Designing a minibinder for an archaeal tRNA (cytidine(56)-2'-O)-methyltransferase

This site asks a small helical protein to fit a surface made largely of loops, where charged side chains lie among aromatic and aliphatic ones and stretches of backbone are exposed. The target is an archaeal tRNA (cytidine(56)-2'-O)-methyltransferase, and the binder has 64 residues. Every structure and outcome here is computed, and none rests on a binding measurement.

Target sequence: MRIEVLRLGHRFARDKRISTHLGLVSRAFGADKLVMDVHDPHVEDSIQQVVSEWGGSFTVSSTIDWRKYIRDFDGDSIHLTMYGININKAPELALSGNRDKLVVLGGKKVPSEVYQLADYNIAVGNQPHSEVAALAVYLDRLYKGLELDKEFGGGKKIIPQEHGKRVEG

Starting binder: MTILELIMKYLGGVNDKLAENPDGPLSEEDQEDLRIGQEIFKKEHPEYKDKTMAEILRILRAAQ

A model of the two together, with the target as the first chain:
Amino acid sequence: MRIEVLRLGHRFARDKRISTHLGLVSRAFGADKLVMDVHDPHVEDSIQQVVSEWGGSFTVSSTIDWRKYIRDFDGDSIHLTMYGININKAPELALSGNRDKLVVLGGKKVPSEVYQLADYNIAVGNQPHSEVAALAVYLDRLYKGLELDKEFGGGKKIIPQEHGKRVEG
Amino acid sequence: MTILELIMKYLGGVNDKLAENPDGPLSEEDQEDLRIGQEIFKKEHPEYKDKTMAEILRILRAAQ
């Protein structure tokens, strides 16, 4: 199963941190790619540096046509929105590993067309909160926690400690 | 590079707002995002560093 994340509505001046965090969460929680709707090389370079140091095959890019990206994706499109169907009542196929997933999220002014283009509109709770949290919870439900055991094979590796910090590499 | 690629890749969010209100002024946030997008473009295409956006669009249109 391949998972891509599409973040809509990236703002150059205000969204560098949140788009970078979404990339890092996407990687750590088992997604394969972040796609943004504009080209921000600062965000891309920040995520690529984490991949180079910590390993894995995660990629980041942009698209010039996000509507076509959703329509042409060979898999299920999952729009994470507080207005969606509660994840605990979601259709089984929205949380099934049988097809690839395009997870679509964005800021407060996502075009209403997204609700019609997506195969599923899913709420990680029907309350306002962080899109970073929504992404993490959705991916963890999709992978049933097994993504958190993934080994990345990078030059740096955390060695878990009960009472301290240890990094090898 | 096409004019559409330039607009969507570097100016996309501001372009969407102009499409909604073509006669409206840009907010300070939108003006800053436009400026940042243009800076990214010129950094990646240094042959245009001393040109205005109008000059760049004219060059690209002539090459289409």
């Amino acid at each position: 199963m391949r998972i891509e994340v599409l973040r809509l509505g990236h703002r150059f001046a205000r969204d560098k941190r949140i788009s970078t965090h979404l990339g890092l969460v996407s990687r750590a929680f088992g997604a394969d790619k972040l796609v943004m709707d504009v080209h921000d090389p600062h965000v891309e370079d920040s995520i690529q540096q984490v991949v180079s140091e910590w390993g894995g095959s995660f990629t980041v890019s942009s698209t010039i046509d996000w509507r076509k990206y959703i329509r042409d994706f060979d898999g299920d499109s999952i729009h994470l929105t507080m207005y969606g169907i509660n994840i605990n009542k979601a259709p089984e196929l929205a949380l099934s590993g049988n097809r690839d997933k395009l997870v679509v999220l964005g800021g407060k002014k996502v075009p209403s067309e997204v609700y019609q283009l997506a195969d599923y509109n899913i709420a990680v709770g029907n309350q306002p909160h962080s899109e970073v949290a929504a992404l993490a919870v959705y991916l963890d439900r999709l992978y049933k926690g097994l993504e958190l055991d993934k080994e990345f094979g990078g030059g740096k590796k955390i060695i878990p400690q009960e009472h301290g910090k240890r990094v090898e590499g | 590079m096409t004019i559409l690629e330039l607009i969507m890749k570097y100016l996309g969010g501001v372009n969407d707002k102009l499409a909604e209100n073509p006669d409206g002024p840009l907010s300070e946030e939108d003006q800053e995002d436009l400026r940042i997008g243009q800076e990214i473009f010129k950094k990646e295409h240094p042959e245009y560093k001393d040109k205005t956006m109008a000059e760049i669009l004219r060059i690209l249109r002539a090459a289409q």

Each candidate is compared with the baseline, the best design so far, which at first is the starting binder. Mutations always refer to the binder.

The first candidate combines E32D and E44R in helix 3. E32 only grazes the target's A13, while E44 hydrogen-bonds to and packs against target H39. It ranks far worse. No reliable bound structure emerges, so new contacts cannot be read, though arginine may be a poor replacement for a carboxylate beside histidine.

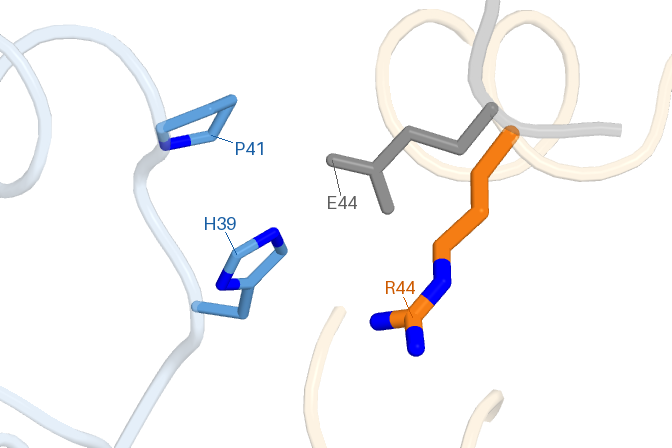
E44R beside target H39 and P41, with the old side chain in gray, the new one in orange and target residues in blue. In every panel, a dashed line is a polar contact in that particular model; some don't hold up in repeat predictions, and the text doesn't count them.

D33N alters a helix 3 aspartate that rests against target R11 and F12 and hydrogen-bonds to the backbone of target F12 and A13. The predicted effect is negative, and the binding mode becomes uncertain. Asparagine is nearly the same size, which suggests that this loop needs the charge or the hydrogen-bond accepting ability of a carboxylate.

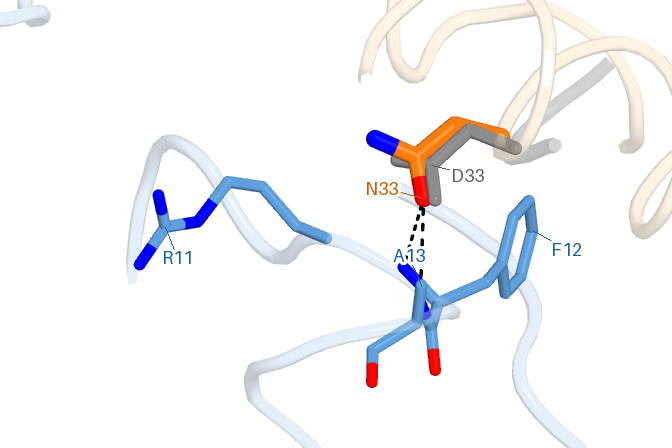
D33N with target R11, F12 and A13.

Next come M8I, Y10A and E29I. In helix 1, M8 lies against target I64 and Y10 against target H39; in helix 3, E29 forms salt bridges with target R11 and R14. Predicted affinity is lower, with no dependable placement of the binder. Losing either the aromatic ring or the charge pairing could be responsible.

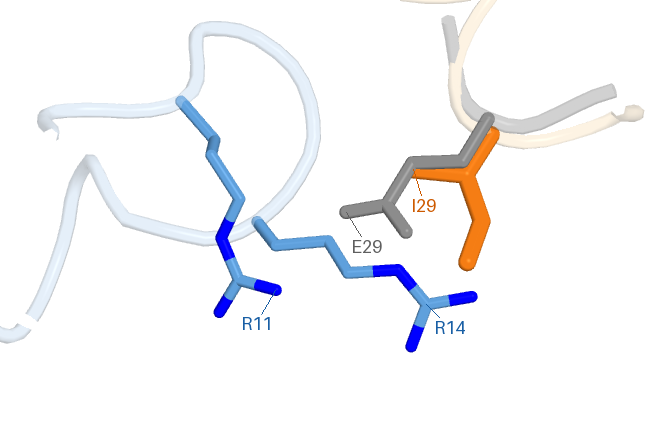
E29I with target R11 and R14.

Y10L, G12I and E29Y replace the same tyrosine and glutamate, along with a helix 2 glycine that brushes target V38. The predicted effect is strongly negative, and the complex is again poorly defined. Tyrosine cannot supply the glutamate's charge, and isoleucine may crowd the space the glycine occupies.

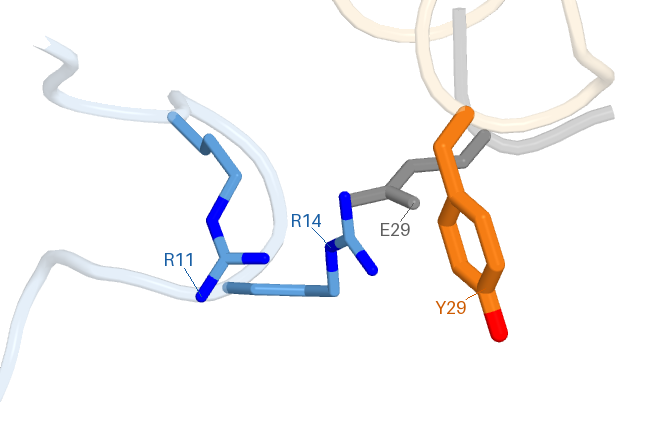
E29Y with target R11 and R14.

E29Q, D33E and I36T change the helix 3 face that meets the target's R11 to R14 loop, where I36 packs against target F12 and A13. This candidate ranks worse and has no trustworthy pose. Removing a charge, lengthening an acid and making a hydrophobic contact polar could each disturb the fit. The starting binder remains the baseline.

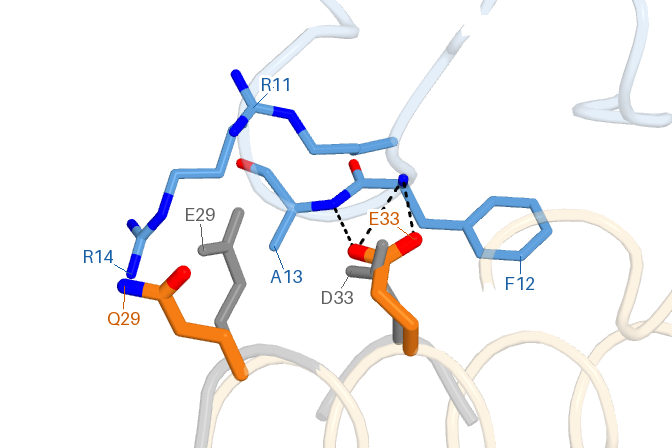
D33E and E29Q with target R11, F12, A13 and R14.

K9Q is paired with A19K. K9, in helix 1, packs on target H39 and shares a backbone-to-backbone hydrogen bond with it; A19, in helix 2, has no lasting target contact. Predicted affinity is higher, and both mutations enter the baseline. Q9 keeps the backbone bond and now packs on target I64, while K19 sits near the like charge of target R67 and E29 stops packing on target R14. The glutamine's fit is a plausible source of the gain, but it is not tested alone.

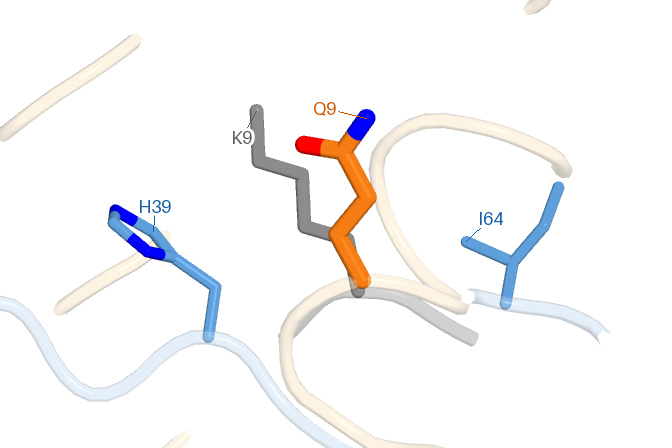
K9Q with target H39 and I64.

D16K and E44A remove acids from helices 2 and 3. In the current baseline, D16 hydrogen-bonds to target W66 and forms a salt bridge with target R67, while E44 hydrogen-bonds to target H39 and packs on target P41. The candidate ranks much worse. K16 merely brushes target P111, A44 makes no stable contact, and Q9 leaves target I64, although Y10 gains packing on target P41. The lost polar interactions probably outweigh that addition.

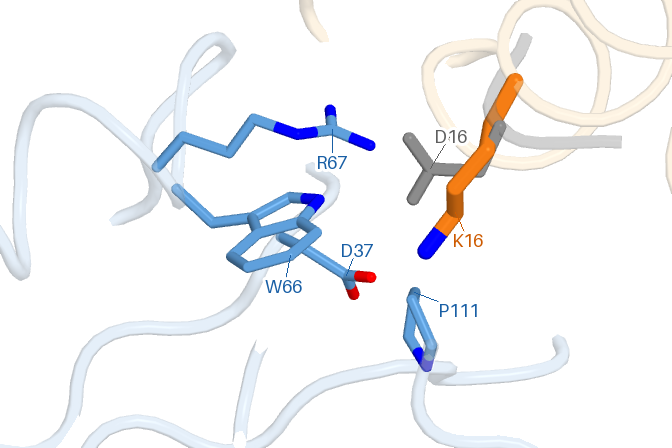
D16K with target D37, W66, R67 and P111.

E29K reverses the charge of a glutamate that now pairs with target R11, R14 and K109. Predicted affinity is far lower. K29 packs on target R14 but brings a like charge to it, and a new salt bridge from binder D33 to that arginine evidently cannot compensate. This single mutation is the clearest evidence that the basic cluster favors an acid at position 29.

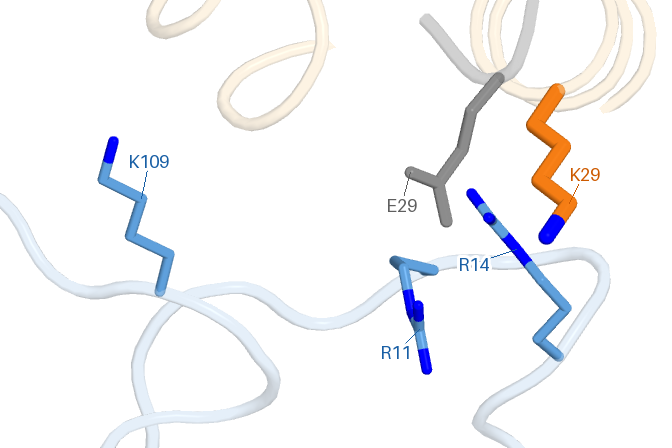
E29K with target R11, R14 and K109.

Y10F, E29L and E32M make the binder's surface more hydrophobic. The original residues meet target H39, the basic cluster and target A13, respectively. The predicted effect is large and negative, and no convincing pose is found. Losing the salt bridges of E29 would fit the earlier results, though the other mutations may contribute.

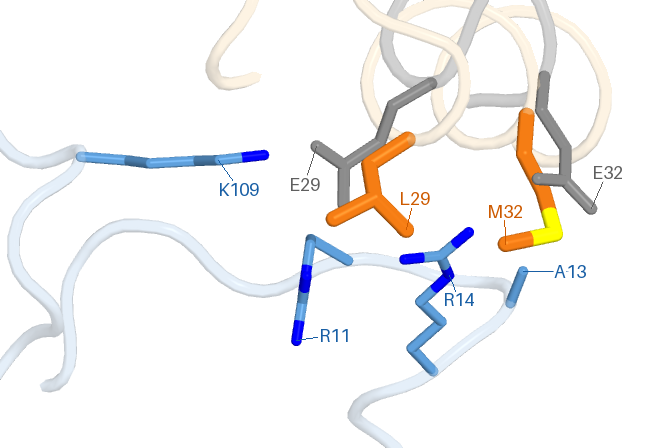
E29L and E32M, overlaid on the baseline's pose, with target R11, A13, R14 and K109.

L11Q and K17R affect a loop leucine that skims target V38 and a helix 2 lysine without a steady partner. The pair ranks better and is carried forward. Q11 still only skims V38, R17 just reaches target K109, and binder D16 gains packing on target P111. Helix 2 may sit more snugly, but such small changes explain little.

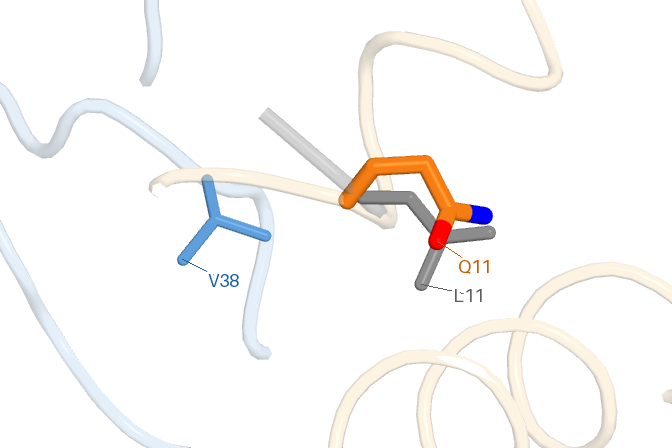
L11Q with target V38.

E5S and E32D shorten a helix 1 glutamate that packs on target I64 and the helix 3 glutamate that lightly touches target A13 and R14. Predicted affinity drops sharply. S5 hardly reaches I64, and D32 has no consistent contact. Reach may matter at either position, and both replacements are also less favorable in a helix than glutamate.

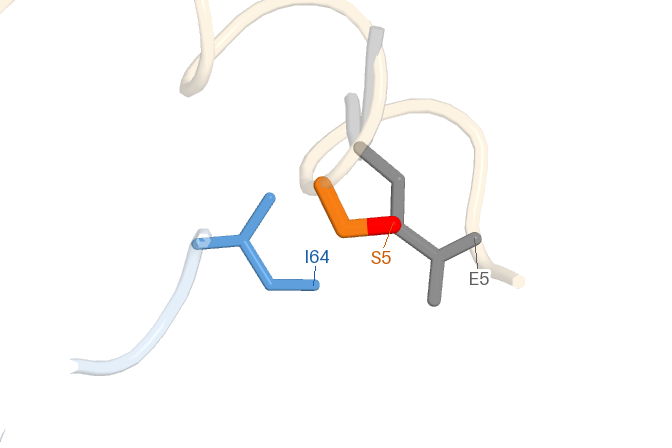
E5S with target I64.

G13V comes with I56V. G13, in helix 2, grazes target D37, and I56, in helix 4, has no steady target contact. The predicted effect is negative. V13 packs on target V38, V56 stays out of contact, and helix 1 changes partners: binder M1, L6 and Q9 meet target I64, H39 and D37, respectively. M8 and Y10 lose their packing, and Q9 loses its backbone bond to target H39. This rearrangement may be the cost, but its cause is unclear.

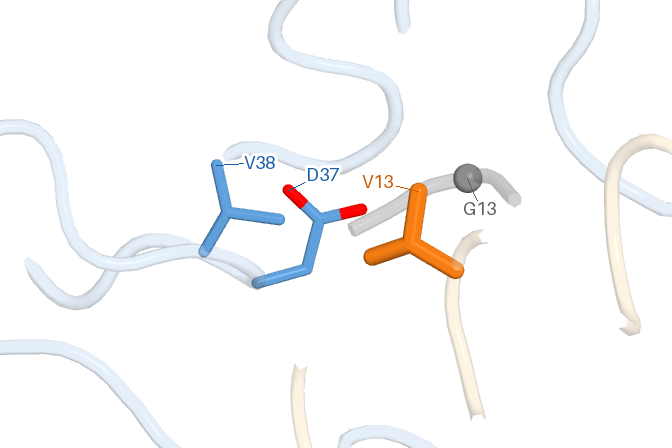
G13V with target D37 and V38.

Y10N, K19L and I40V replace the tyrosine on target H39, the lysine near target R67 and a helix 3 isoleucine packed against target F12 and P41. This combination ranks far worse, leaving the binding mode unresolved. Smaller side chains at 10 and 40 plausibly give up useful packing.

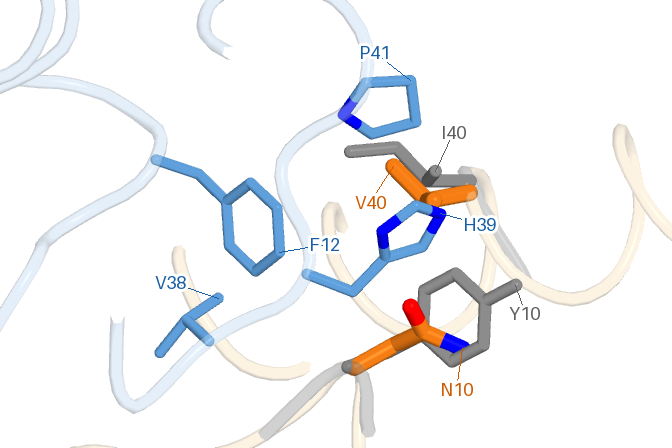
I40V and Y10N with target F12, V38, H39 and P41.

K19T and E44Y change that same lysine and the glutamate that meets target H39 and P41. Predicted affinity is much lower. T19 has no persistent contact, and Y44 retains the packing on P41 but lacks the hydrogen bond to H39. That bond may be important, since every candidate replacing E44 fares badly, although each carries another mutation.

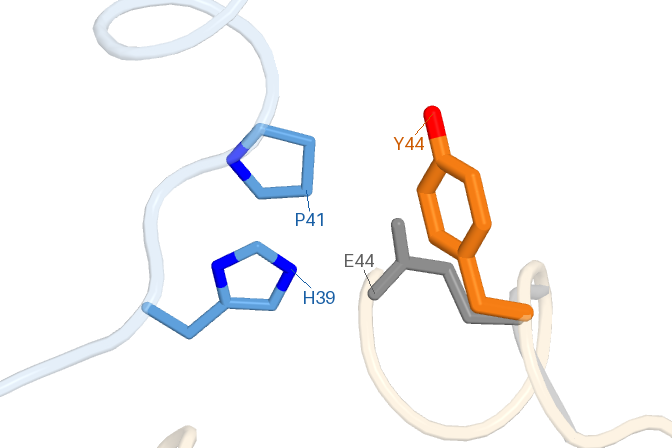
E44Y with target H39 and P41.

M8K, G13V and K51I alter the methionine on target I64, the glycine near target D37 and a loop lysine with no regular target contact. The predicted effect is positive, and all three join the baseline. K8 still packs on I64, and I51 remains out of contact. V13 now packs on target G9 and R11. Binder D30 gains a salt bridge with target R11 and K19 packs on target R67, though R17 approaches the like charge of target R11. The valine sits differently than it did alongside I56V, so its value seems to depend on the accompanying mutations.

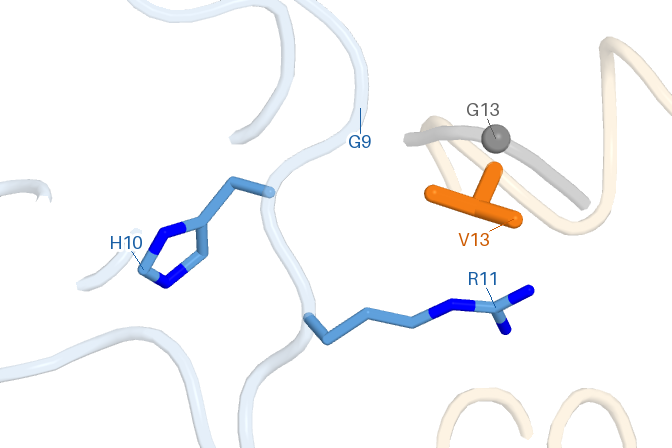
G13V with target G9, H10 and R11.

I3K replaces a helix 1 isoleucine that has no steady contact with the target. It ranks better and is kept. K3 has no such contact either, so the interface does not explain the gain.

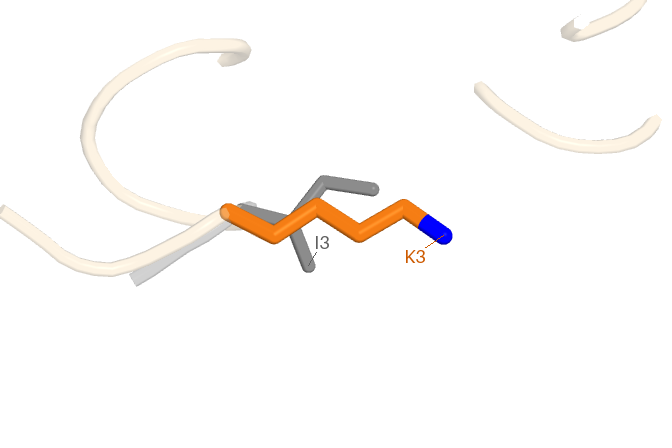
I3K, with no target residue near enough to be drawn.

This candidate is the best overall, carrying I3K, M8K, K9Q, L11Q, G13V, K17R, A19K and K51I. It ranks far better than the starting binder, and its interface is predicted with confidence.

Final binder: MTKLELIKQYQGVVNDRLKENPDGPLSEEDQEDLRIGQEIFKKEHPEYKDITMAEILRILRAAQ

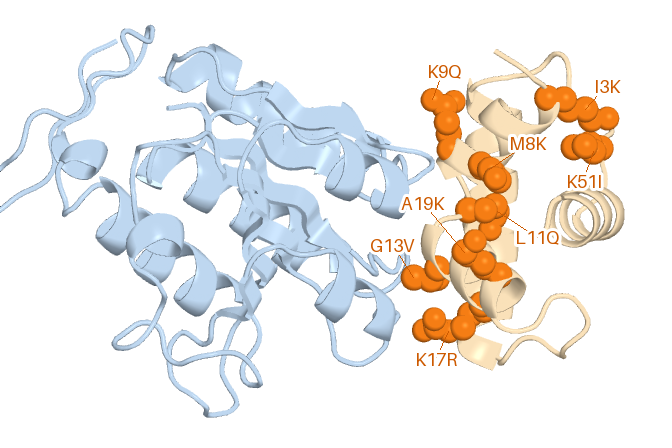
The final complex, with the target in pale blue, the binder in pale orange and side chains that differ from the start as orange spheres.

The predictions favor an acidic helix 3 face against the target's basic loop. Binder E29 pairs with target R11, R14 and K109, while D30 and D33 also engage target R11, and D33 bonds to the backbone of target F12. Positions 29 and 33 have the most direct support, because single mutations removing their negative charge rank worse. Evidence from combined mutations also favors keeping D16 against target W66 and R67, and E44 against target H39.

Around these acids, the modelled interface relies on packing. Binder I36 and I40 supply hydrophobic side chains around target F12, Y10 lays a ring against target H39, and V13 meets target G9 and R11. The long side chains of E5, K8 and Q9 cover target I64, with Q9 also holding the backbone bond to target H39. Positive charge is tolerated at binder positions 17 and 19, even near target arginines. The predictions argue against neutralizing or reversing the anchoring acids and, less directly, against shortening the side chains at 5, 10, 32, 36 and 40 or shifting helix 1 away from its backbone bond.